How does a small helical protein grip a patch of loops that mixes charged arginines with aromatic rings? The charges call for polar partners, the rings for nonpolar cover, and the exposed backbone for hydrogen bonds, all within a small space. Our target is an EVE domain-containing protein from Micromonosporaceae, possibly one domain of a longer chain, and our minibinder has 64 residues.

The target sequence: MTSFILTWDGSDTGYFRTNYENDIAATAAGRRVRGRWSFGSRRSGTAAGDRVYLLRQNNRRGIIASGTLADGTIFPAPHWAGDPLKVTYYADILWDRVLPVADRLPFEELLTGAPGHNWRHIFASGQRLRPPADDQLADLWAFHTGEPGKSEGHD

The starting binder: DYDFSTPEGRRAFFEEELEEAIAKGGTDFEHLEEDVAAAREKHPDDPELRELLARIEAFIEANR

Nothing here has been assayed; all structures and effects on binding are a model's predictions.

At the outset, the binder's first two helices meet the target loop carrying H121, I122, F123 and A124, while its acidic side chains pair with the target's R42, R128 and R130. Edits are always in the binder, and each mutant is compared with the parent sequence, meaning the best design so far.

## Mutant 1: F13Y and A38V

F13, in helix 1, rests against the target's H121, I122 and F123; A38, in helix 2, touches F123 and A124. The mutant scores below the parent sequence. Tyrosine hydrogen-bonds to the backbone of H121 and I122, and valine additionally reaches the target's G40 and S41. Either added bulk could be a strain, but the contacts do not explain the loss.

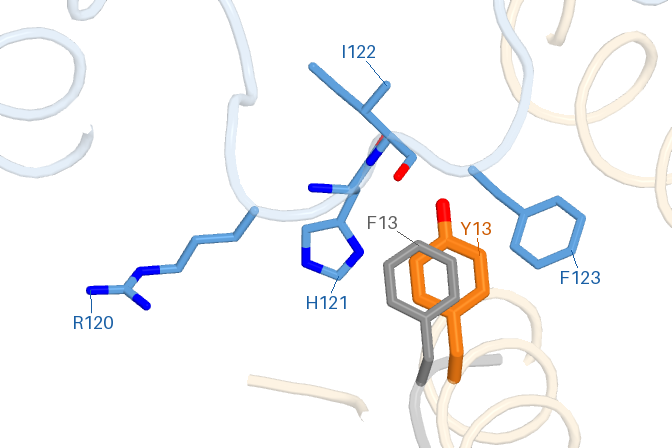
F13Y beside the target's H121, I122 and F123, with the old side chain gray, the new one orange and target residues blue. These views use one predicted model apiece and draw its polar contacts as dashes; the discussion ignores those that don't recur across predictions.

## Mutant 2: F13W

Now the same phenylalanine, lying against the target's H121, I122 and F123, becomes tryptophan. This is predicted to be very harmful. No reliable bound arrangement emerges, perhaps because the double ring is too large for the space.

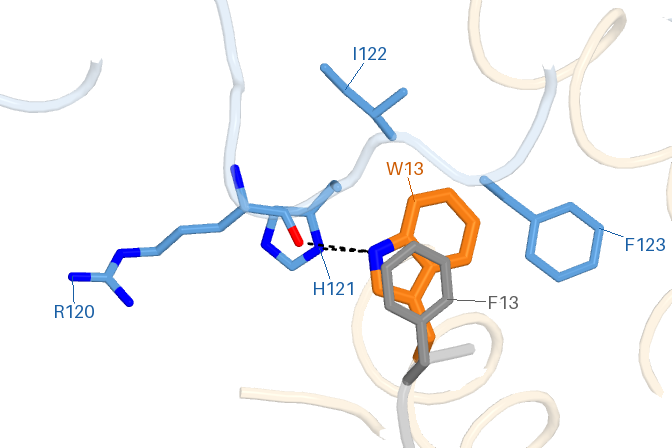
F13W with the target's H121, I122 and F123.

## Mutant 3: F13M

Here methionine replaces that ring beside the target loop. It scores above the parent sequence, and we carry it forward. M13 still contacts the target's H121 and F123, though not I122, and the binder's R10 now leans on F123. A slender, flexible chain probably fits here more easily than a rigid ring.

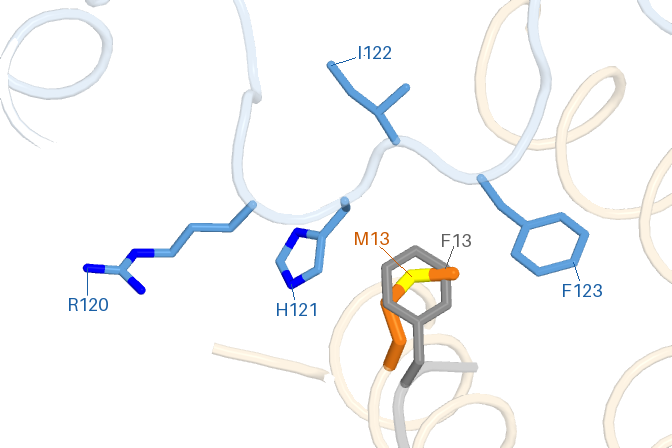
F13M with the target's H121, I122 and F123.

## Mutant 4: R10K and M13I

Both old residues lie against the target's F123, and M13 also meets H121. Together the edits score far below the parent sequence, and the model cannot place the binder with confidence. Branched isoleucine may fit poorly, or lysine may lack arginine's flat packing surface; we cannot separate the two.

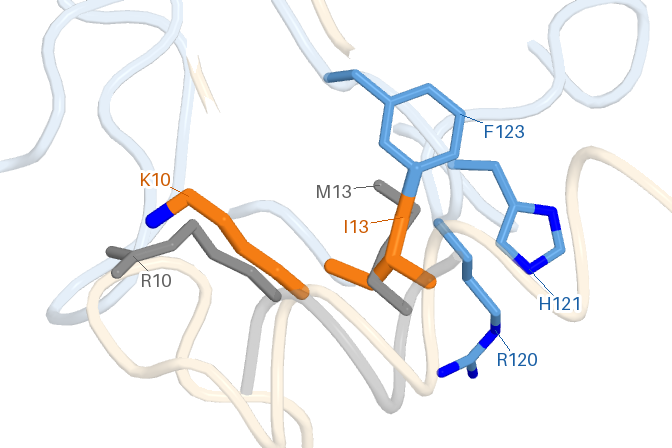
M13I and R10K with the target's R120, H121 and F123.

## Mutant 5: D35N and A39P

In helix 2, D35 hydrogen-bonds to the target's Q127 and the backbone of F123 and A124, while A39 touches F123. The pair is predicted to be strongly harmful. N35 trades the A124 backbone bond for one to H121, and the binder's H31 loses its hold on the target's Q127 and R128. Proline, which disrupts helical hydrogen bonding, is the natural suspect, though it is not tested alone.

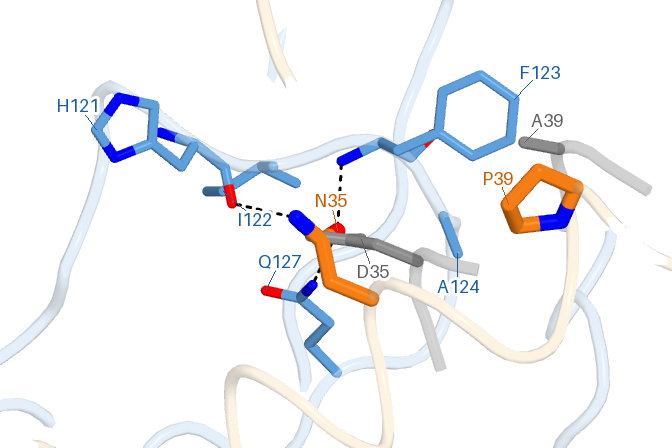
D35N and A39P with the target's H121, F123, A124 and Q127.

## Mutant 6: E16Y

E16, in helix 1, lies against the target's H121 and hydrogen-bonds to it. With tyrosine, the design scores far below the parent sequence. Y16 still touches H121, but the bond is gone, and the binder's E20 lets go of both N118 and H121. The bulky ring may be upsetting its neighbours.

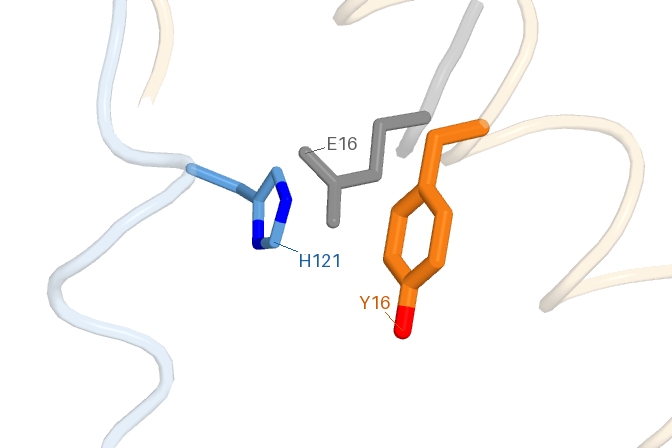
E16Y with the target's H121.

## Mutant 7: H31F and D35N

H31, in helix 2, contacts the target's Q127 and bonds to the R128 backbone; D35 bonds to Q127 and the backbone of F123 and A124. This combination is predicted to be helpful and becomes the parent sequence.

F31 spreads across the target's N118, H121, I122 and Q127. N35 keeps the aspartate's bonds and adds one to the H121 backbone, plausibly because an amide can donate hydrogen bonds as well as accept them. Neither edit can claim the credit alone, but asparagine is evidently acceptable, which strengthens our suspicion of the earlier proline.

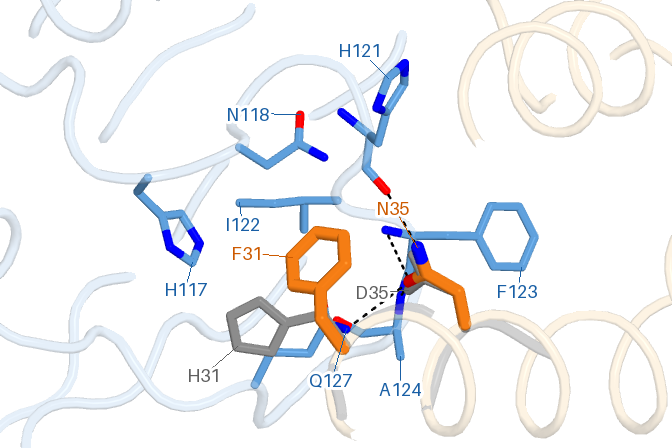
D35N and H31F with the target's N118, H121, I122, F123, A124 and Q127.

## Mutant 8: D3H and F4W

In the binder's opening loop, D3 only grazes the target's N58, while F4 bonds to N58 through its backbone and rests on F123. The mutant scores far below the parent sequence. Yet W4 keeps both contacts and adds I122, and H3 remains marginal. The contacts leave this drop unexplained.

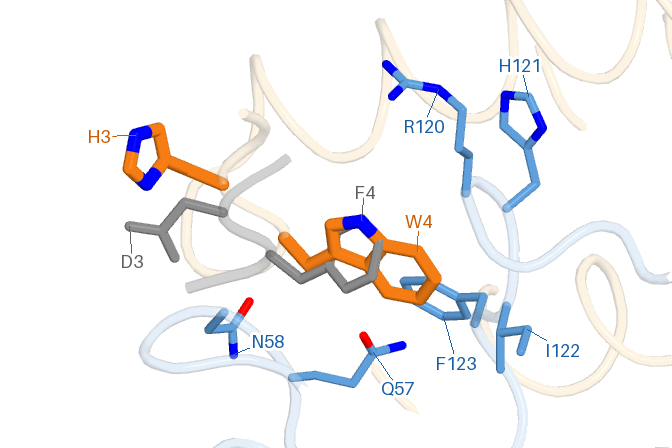
F4W and D3H with the target's N58, I122 and F123.

## Mutant 9: E16D

E16 currently forms a salt bridge with the target's R120 and bonds to H121. Shortening it is predicted to be harmless, with no real gain, so the parent sequence stands. D16 scarcely reaches H121, but the binder's Y2 takes up contact there and E20 bonds to N118, which may compensate.

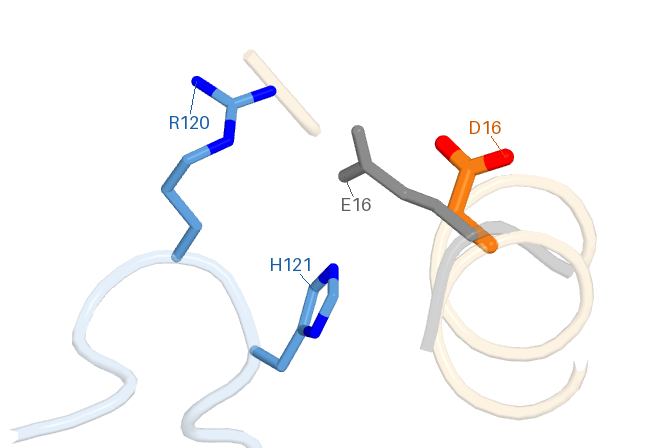
E16D with the target's R120 and H121.

## Mutant 10: M13F and E16D

M13 sits against the target's H121 and F123, and E16 engages R120 and H121. Changing both scores below the parent sequence. F13 touches the same residues as methionine, D16 makes no lasting contact, and the binder's F31 slips off N118 and H121. Since E16D alone is neutral, the returning ring is the likelier cause.

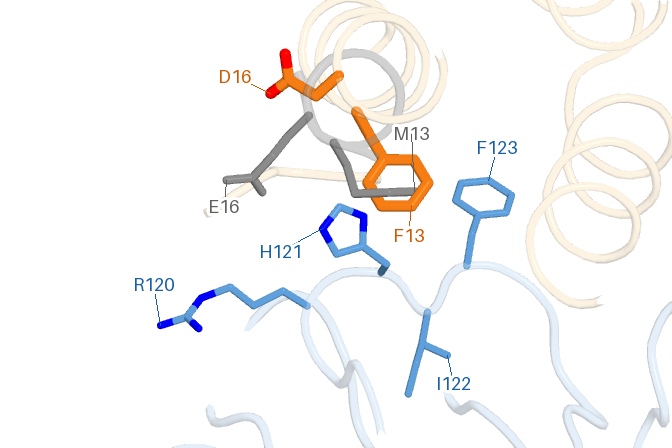
M13F and E16D with the target's R120, H121 and F123.

## Mutant 11: D1M and E20Y

D1, at the binder's tip, pairs with the target's R61; E20, in helix 1, pairs with R120 and touches H121. The prediction is very harmful, with no trustworthy placement of the binder. Removing two acids that face arginines could account for it, as could tyrosine's bulk.

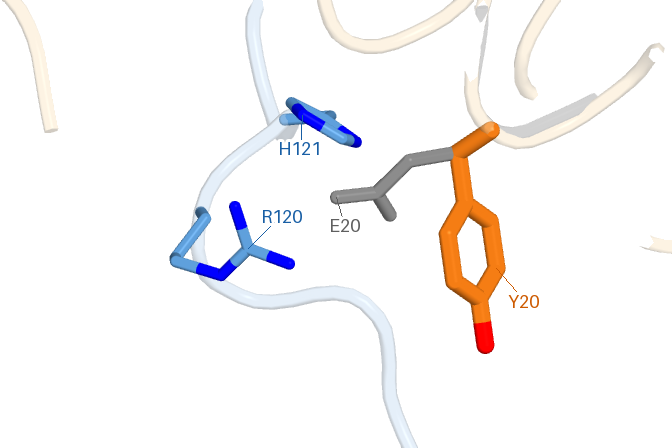
E20Y, laid onto the earlier design's pose, with the target's R120 and H121.

## Mutant 12: D28L

D28, in the loop between helices 1 and 2, makes a salt bridge with the target's R130. Leucine here scores far below the parent sequence. It still touches R130, but cannot answer its charge. This lone edit suggests that the ion pair matters, although aspartate may also help shape the loop.

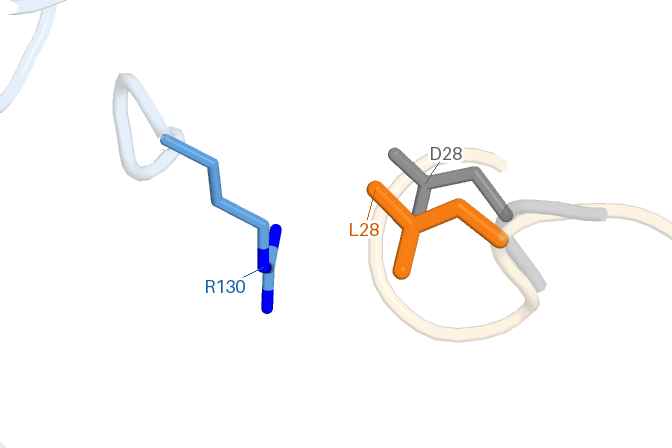
D28L with the target's R130.

## Mutant 13: F4L and L52I

F4 contacts the target's N58 and F123, whereas L52, in helix 3, has no lasting target contact. These edits are predicted to be harmless but no improvement, and we leave them behind. L4 retains the backbone bond to N58, while both it and the binder's M13 lose F123. The ring at position 4 seems dispensable.

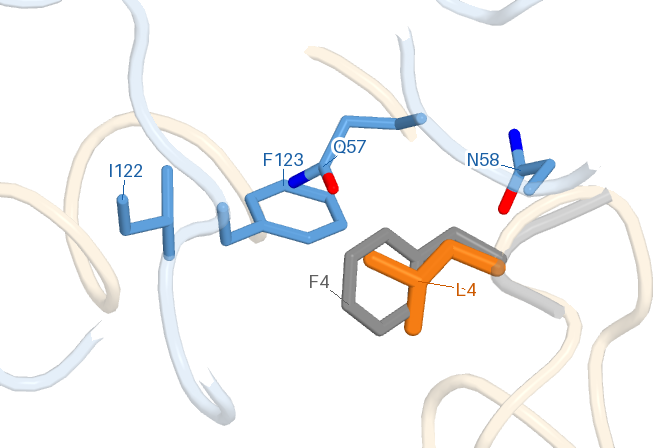
F4L with the target's N58, I122 and F123.

## Mutant 14: A39L

A39 puts just a methyl group against the target's F123. Enlarging it is predicted to be severely harmful. Leucine also touches F123, but the binder's F4 loses that ring and E20 comes away from H121. The extra volume probably pushes a close fit out of alignment.

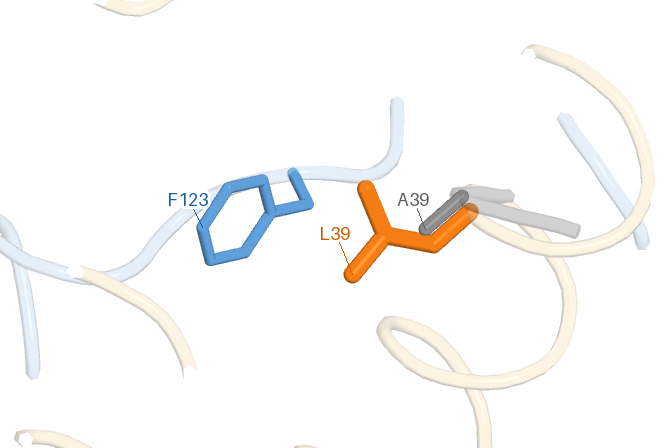
A39L with the target's F123.

## Mutant 15: K42Y

The binder's K42, further along helix 2, lies against the target's F123. The mutant scores below the parent sequence. Tyrosine contacts the target's W80 instead, which apparently does not make up for the lysine chain's cover of F123.

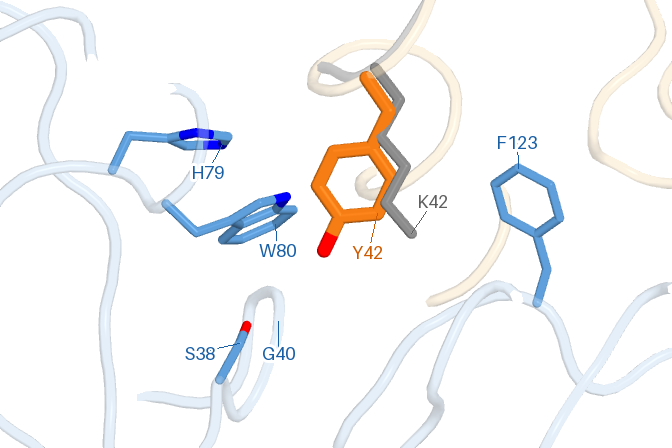
K42Y with the target's W80 and F123.

## Mutant 16: E17D and F31Q

E17, in helix 1, touches the target's H121, and F31 covers N118, H121, I122 and Q127. This pairing is predicted to be harmful. D17 gains a hydrogen bond to H121, and Q31 bonds to the target's H117 and Q127 and the backbone of N118 and H121. Those bonds may not repay the lost nonpolar cover, though either edit could be responsible.

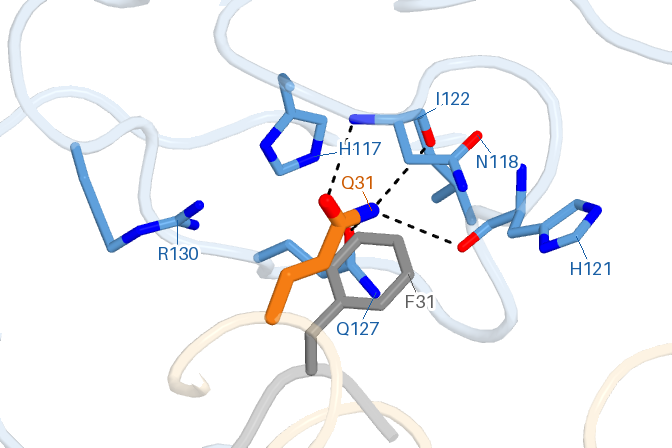
F31Q with the target's H117, N118, H121, I122 and Q127.

## Mutant 17: F14W and E17K

In helix 1, F14 meets the target's F123 and E17 meets H121. The result scores far below the parent sequence, and the model finds no convincing complex. Tryptophan may crowd F123, or lysine may be repelled by this arginine-rich surface.

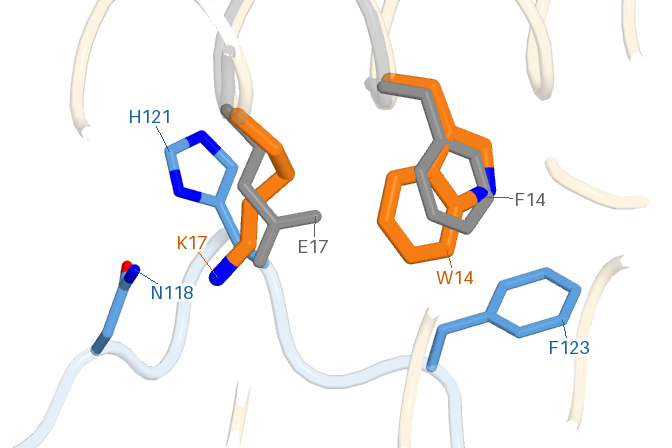
E17K and F14W, laid onto the earlier design's pose, with the target's N118, H121 and F123.

## Mutant 18: E16D and E17M

E16 engages the target's R120 and H121, and E17 lies against H121. The mutant scores above the parent sequence, and we keep both edits. D16 hardly reaches the target, while M17 lies on H121, joined by the binder's Y2, and D1 pairs with R120. Because E16D alone is neutral, methionine probably supplies the gain, offering the histidine ring an uncharged, adaptable surface.

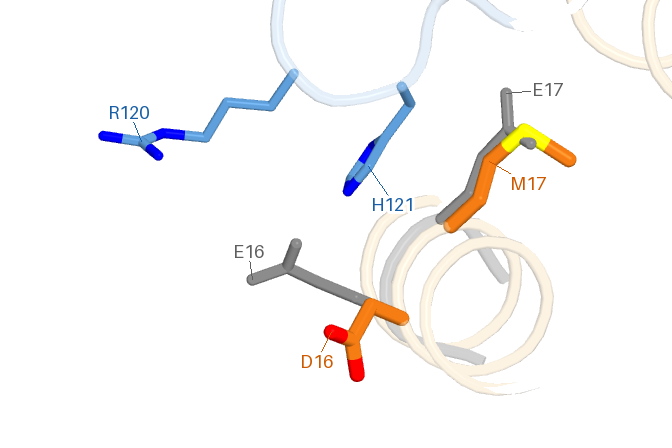
E16D and E17M with the target's R120 and H121.

## What the target asks for

That mutant is our best overall, carrying F13M, E16D, E17M, H31F and D35N. It scores far above the start, with a confidently predicted interface.

The final binder: DYDFSTPEGRRAMFEDMLEEAIAKGGTDFEFLEENVAAAREKHPDDPELRELLARIEAFIEANR

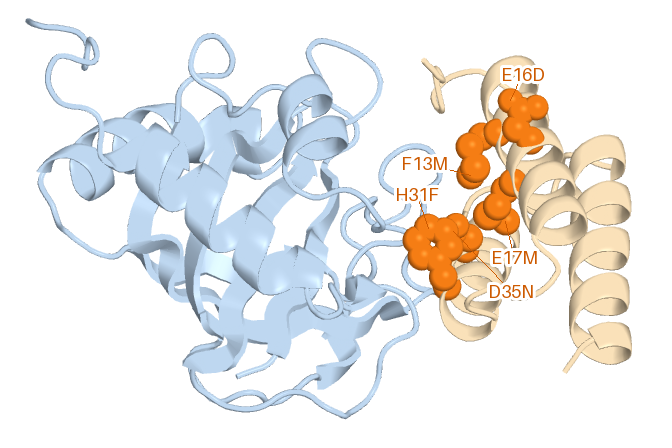
The whole final complex, with the target pale blue, the binder pale orange and side chains that differ from the start as orange spheres.

The predictions favor close nonpolar cover for the target's H121 and F123. That means flexible methionine at binder positions 13 and 17, with F14 and K42 retained against F123 and small alanines at 38 and 39. In helix 2 they favor F31 together with N35, a ring spanning the target's loop and an amide bonding to its backbone.

Around that core, they favor acids facing the target's arginines: D28 for R130, E30 and E34 for R42, and D1 for R120. Only D28 is tested alone. The binder's E20 also remains, bonding to N118 and H121, while position 16 accepts either acid and position 4 tolerates leucine.

The predictions argue against aromatic rings at 13, 16 and 42, leucine at 28 or 39, and probably proline within helix 2. Every tryptophan mutant fares badly, though only position 13 is isolated. On this target, fit and charge appear to matter more than simply adding contacts.